A tyrosine on one of its strands, next to a helix and among many glutamates, marks the binding site on this YacL family protein from Vibrio. The binder is a helical miniprotein of 91 residues. All structures and outcomes here are predictions, untested by experiment.

Target: MEYEFTRNIFLGEYYVRCEMGYEVVARWLQEEIATSSDKIEQINEIISQSKSNPTKTFQYLGQEISVVFEDGEVLIRENCTGQPLELEEDFSIYESESESSCGLVDFESFLASWSEFIR

Starting binder: MTAEELVELFLEELRGVMSEATLREIREIAEKKVRYYNYIGILDPERNLRLIARSIFIRLLEGKASPELRRRYLEAFRKVVRIYREEAAAQ

This is the structural model for those sequences.
């Protein structure tokens, strides 16, 4: 997974862009984590636990986008709304836009690079 | 019609559905999201509106809003999508 980080000094904002097909990963980092050191530390702890217990499933629940860790893979996906089916159809996103996966090593590197960039 | 214009139409349809304080909050969220989506290459106006309307629903309405408020919100979203699609078809 290729990615790019940018800082907008005027707006005081940090931006992440990922390669095509990984937009949900970029949105997750940008909108769920942002510059929160507490959240980054929580995720690093989950990564450590996942390495120690690779067959066990771990999750990081976001407001809109959550992350699932299992078998050395990381799945980033949109949450279900929990609304009536008709309402969910209006807000549905194509499956290819609602989730992406990558290896745990690549995900760890991605998060570490972000943590270093925002320091 | 741009993503910014669709967002403006959506906010106008929510007038009388949401308080003015809530509309100001929604506008701030939506403007920031349009800016970010443009940066990451999500340019399609309908896709922008859908992502934004979904985000606002999850963050501000889910578990908090009455069934009637949720229904009126969805009707506003559907109306704006319909207007956009009719405009695109006329071109």
């Amino acid at each position: 997974m290729e990615y790019e980080f940018t800082r907008n000094i005027f707006l005081g904002e940090y931006y992440v862009r990922c390669e095509m097909g990984y937009e949900v990963v970029a949105r997750w980092l940008q909108e769920e984590i942002a510059t929160s050191s507490d959240k980054i530390e929580q995720i690093n702890e989950i990564i450590s636990q996942s390495k120690s217990n690779p067959t066990k499933t771990f999750q990081y629940l976001g407001q809109e986008i959550s992350v699932v860790f299992e078998d050395g893979e990381v799945l980033i996906r949109e949450n279900c709304t929990g609304q009536p089916l008709e309402l969910e159809e209006d807000f549905s996103i194509y499956e290819s836009e609602s989730e992406s996966s990558c290896g745990l090593v690549d995900f760890e590197s991605f998060l570490a690079s972000w943590s270093e960039f925002i320091r | 019609m741009t993503a910014e214009e669709l967002v403006e139409l959506f906010l106008e349809e929510l007038r009388g559905v949401m308080s003015e304080a809530t509309l100001r909050e929604i506008r701030e969220i939506a403007e920031k999201k349009v800016r970010y989506y443009n940066y990451i290459g999500i340019l399609d106006p309908e896709r922008n509106l859908r992502l934004i309307a979904r985000s606002i629903f999850i963050r501000l309405l889910e578990g908090k809003a009455s069934p009637e408020l949720r229904r009126r919100y969805l009707e506003a979203f559907r109306k704006v999508v319909r207007i956009y699609r009719e405009e695109a078809a006329a071109q």

The binder's helix 2 lies against that tyrosine, Y15, and the target helix bearing R27 and Q30. Helix 3 meets target E64 and E78, and helix 4 reaches the loop around target F91. Each variant is built on the reference, the best design so far, and compared with it.

## Variant 1

R47K is predicted to be neutral, so the reference stands. In helix 3, lysine keeps arginine's salt bridge to target E97 but loses the packing against it, which appears dispensable.

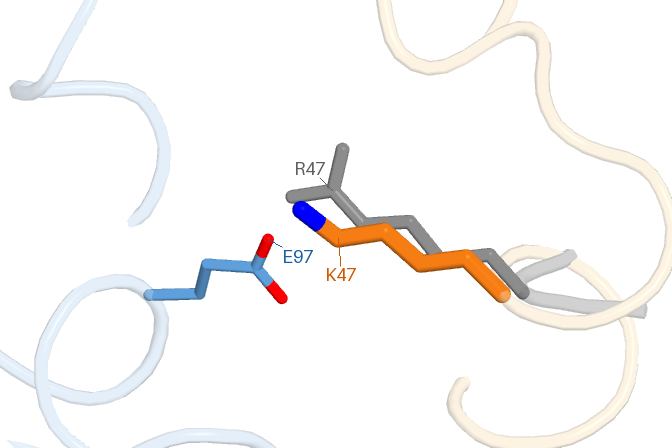
R47K beside target E97, with the old side chain gray, the new one orange and the target blue. Each close-up shows one of several predicted models, with close polar atoms joined by dashes; the text counts only contacts that most of the models share.

## Variant 2

K32R/Y39M/R59K is a far poorer predicted binder and is dropped. Position 32 only grazes target E13 either way. In helix 2, Y39 hydrogen-bonds to target T6 and packs against T6, Y15 and R17, whereas methionine retains only Y15. In helix 3, R59 bridges target E32 and E64 and hydrogen-bonds to Q63, whereas lysine holds only E64. Either loss could be costly, and this variant cannot separate them.

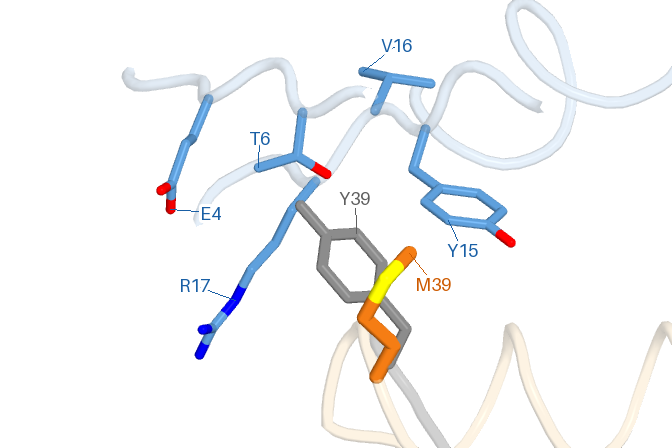
Y39M with target T6, Y15 and R17.

## Variant 3

Y39F scores level with the reference and is not kept. Phenylalanine gives up the hydrogen bond to target T6 but still covers T6, Y15 and R17, and its backbone hydrogen-bonds to R17. The hydroxyl therefore seems optional.

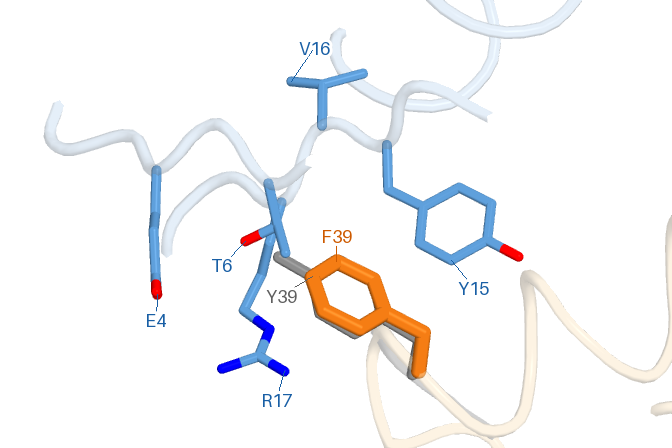
Y39F with target T6, Y15 and R17.

## Variant 4

With N48Q the modelled interaction gets stronger, and this becomes the reference. Neither amide makes a lasting target contact from helix 3, and binder Y36 actually loses its contacts with target A26 and R27. The contacts do not explain the gain.

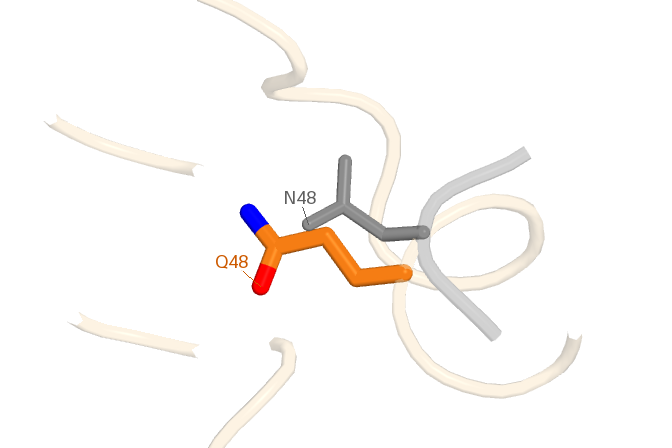
N48Q, with no target residue near enough to draw.

## Variant 5

L74A is predicted to weaken binding and is discarded. From helix 4, leucine rests on target L87 and D90, while alanine only brushes L85 and D90. Binder R54 and F57 also lose contacts with target F91, so a looser hold on this loop may contribute.

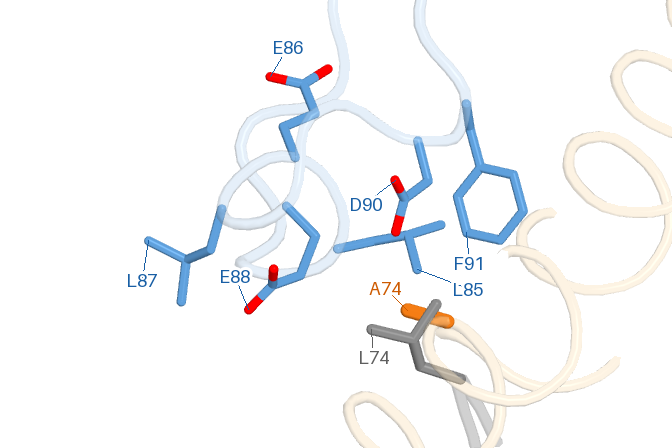
L74A with target L85, L87, D90 and F91.

## Variant 6

R35A leaves predicted binding about the same, and the reference stays. This helix 2 position loses both its packing on target L11 and its salt bridge to E13. Binder Y36 and Y37 pick up contacts with target R27, which may compensate, or the salt bridge may simply be worth little.

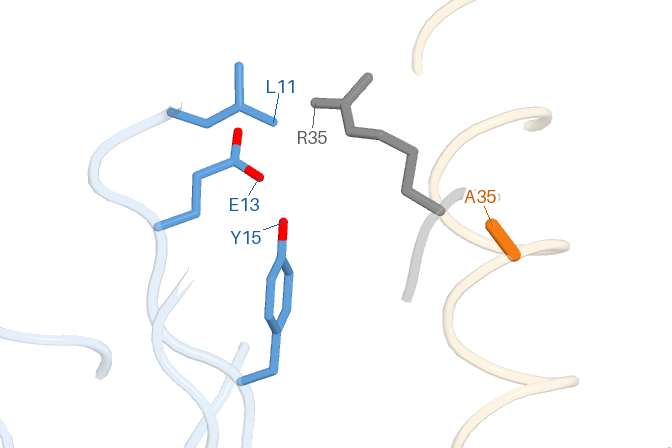
R35A with target L11, E13 and Y15.

## Variant 7

I58E scores below the reference and is set aside. Isoleucine in helix 3 packs against target E64, but glutamate only skims Q63, E64 and Y94. Placing a carboxylate beside another is the likely problem. Binder R35 also loses its contacts with target L11 and E13.

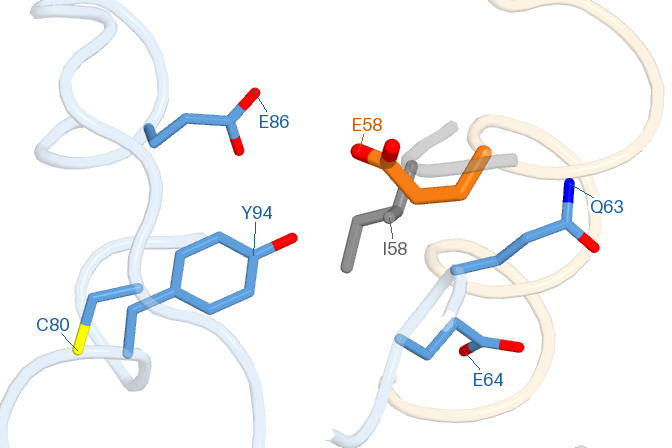
I58E with target Q63, E64 and Y94.

## Variant 8

Y36A is predicted to strengthen binding and becomes the reference. The helix 2 tyrosine packs on target Y15 and Q30 and hydrogen-bonds to the V16 backbone; alanine keeps just Q30. Its neighbours gain, however: binder Y37 now packs on target R27 and hydrogen-bonds to E31, and I40 reaches target E23. Removing the ring plausibly lets helix 2 settle better against the target helix.

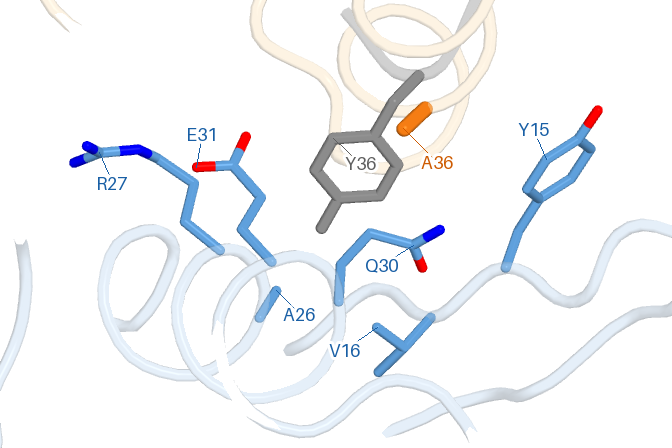
Y36A with target Y15, V16, R27 and Q30.

## Variant 9

L74S makes no appreciable predicted difference and is not adopted. In this reference leucine touches target F91, and serine touches L87 instead. Since alanine was deleterious in the earlier background, side-chain size alone cannot explain position 74; its role may depend on how the rest of the binder sits.

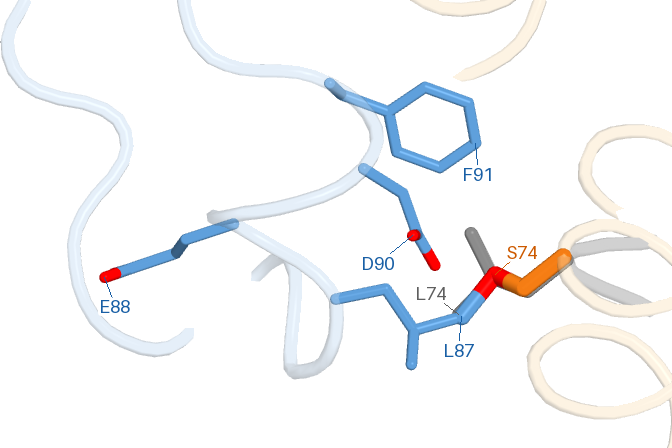
L74S with target L87 and F91.

## Variant 10

R35L/E62V/L74F makes the modelled interaction much weaker, so the reference holds. Leucine at 35 loses target L11 and E13, valine at 62 in helix 3 just grazes C80, and phenylalanine at 74 contacts both L87 and F91. The binder shifts, costing Y37 its hydrogen bond to target E31 and Y39 its packing on T6. That displacement may be the trouble, but no single edit can be blamed.

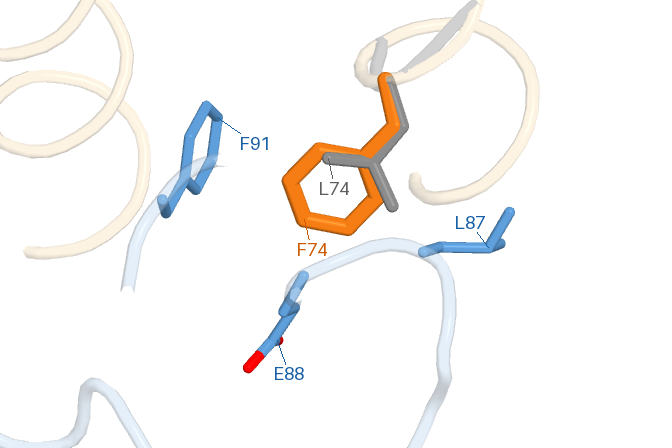
L74F with target L87 and F91, the old binder overlaid on the new pose.

## Variant 11

R78I is neutral in the prediction and is left behind. Helix 4 trades a salt bridge to target D90 for hydrophobic contact with F91. The binder moves, and its R50, A53 and R54 come off F91. This loop seems to accept more than one arrangement.

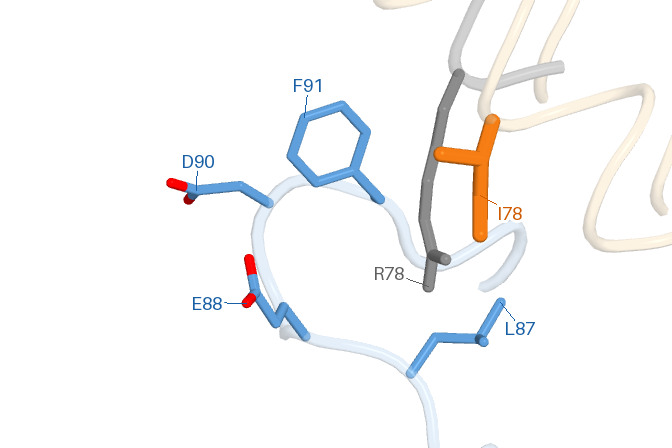
R78I with target D90 and F91.

## Variant 12

Y37D/R59N/R70W is predicted to be deleterious and is not kept. Aspartate at 37 replaces packing on target R27 and a hydrogen bond to E31 with a negative charge near E31. Asparagine at 59 reduces arginine's network to a hydrogen bond with target E64. Tryptophan at 70, in helix 4, touches target P84 in place of E86. Repulsion and lost salt bridges are both plausible causes, though neither is isolated.

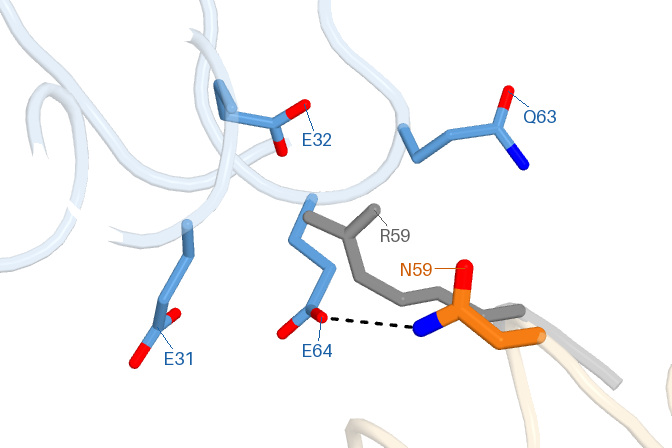
R59N with target E31, E32, Q63 and E64.

## Variant 13

I29F/I40M/R50S is a better predicted binder and takes over as the reference. Position 29 in helix 2 has no persistent target contact before or after. Further along, methionine at 40 keeps target A26 and R27 and exchanges E23 for Q30. In helix 3, serine at 50 touches target F91, as arginine did. The flexible methionine may fit the target helix better, but the credit belongs to the edits together.

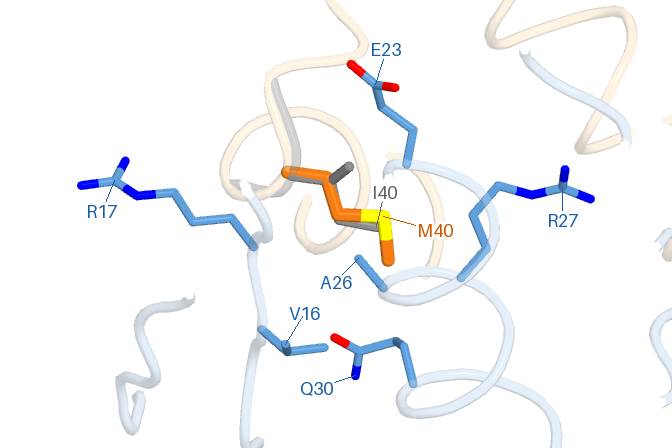
I40M with target E23, A26, R27 and Q30.

## Variant 14

K32T has no clear effect on predicted binding, leaving the reference in place. Lysine in helix 2 packs against target E13 and threonine hydrogen-bonds to it, apparently an even exchange.

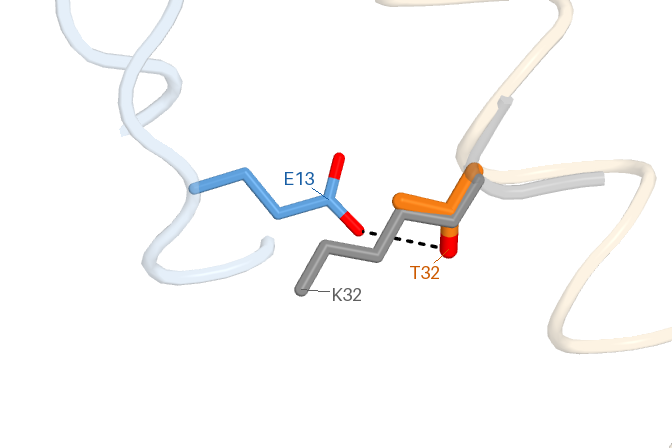
K32T beside target E13.

## Variant 15

Y39L weakens the modelled interaction and is dropped. Tyrosine spans target T6, Y15, V16 and R17, but leucine, like methionine earlier, reaches only Y15. Given that phenylalanine was tolerated, these strands seem to need a broad, flat ring, and hydrophobicity alone is not enough.

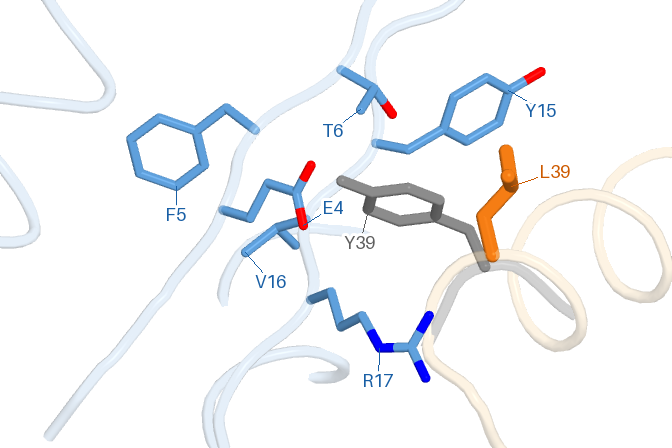
Y39L with target T6, Y15, V16 and R17.

## Variant 16

K32Q scores about the same as the reference, which is retained. Glutamine only brushes target E13, Y15 and Q30. As with threonine, the positive charge does not appear to be missed.

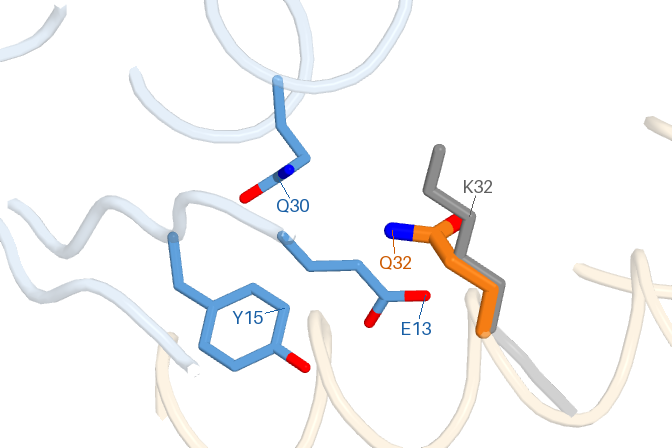
K32Q with target E13, Y15 and Q30.

## Variant 17

I58N is predicted to be neutral and is not carried forward. Asparagine keeps the packing on target E64 and adds a hydrogen bond to it. An uncharged polar group is thus tolerated, which supports charge as the reason glutamate fared poorly.

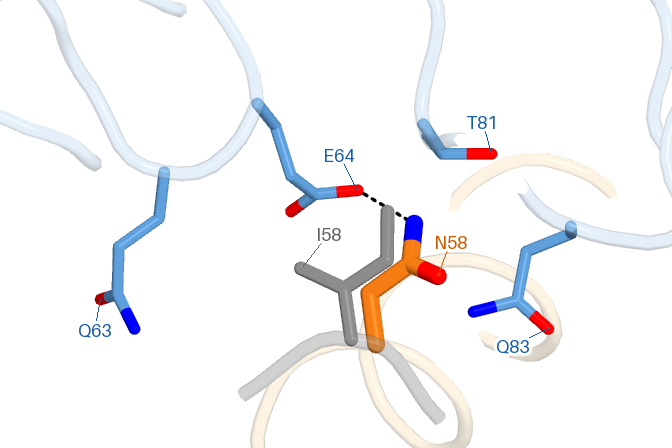
I58N with target Q63 and E64.

## What the target wants

The best design is variant 13, carrying I29F/Y36A/I40M/N48Q/R50S. It is a far better predicted binder than the start, and its interface is modelled with confidence.

Final binder: MTAEELVELFLEELRGVMSEATLREIREFAEKKVRAYNYMGILDPERQLSLIARSIFIRLLEGKASPELRRRYLEAFRKVVRIYREEAAAQ

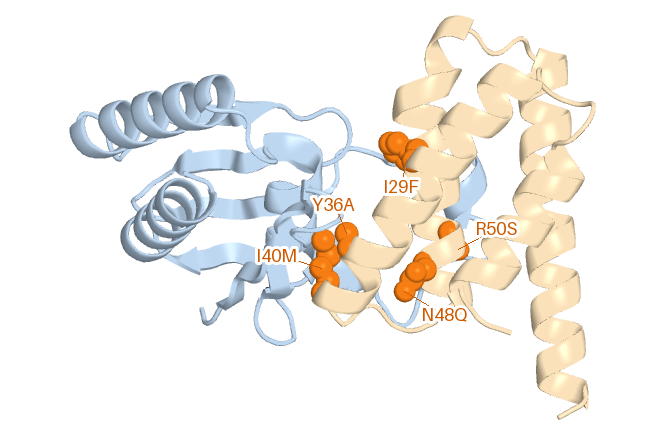
The final complex, with the target pale blue, the binder pale orange and side chains that differ from the start as orange spheres.

The predictions favor an interface carried by binder helices 2 and 3. Position 39 needs an aromatic ring across target T6, Y15 and R17, while 36 does better as alanine than as tyrosine. Y37 and M40 cover the target helix around R27, and R59 engages target E32, Q63 and E64, though these three were only edited alongside others. Position 58 takes isoleucine or asparagine. Glutamine is favored at 48, for reasons the contacts do not reveal.

The positive charges at binder 32, 35 and 78 each seem dispensable, and 47 accepts lysine. What to avoid is an aliphatic side chain at 39 and an acidic one facing target E64 or, less certainly, E31. Shortening binder L74 calls for care, since its predicted effect varies with the replacement or the background.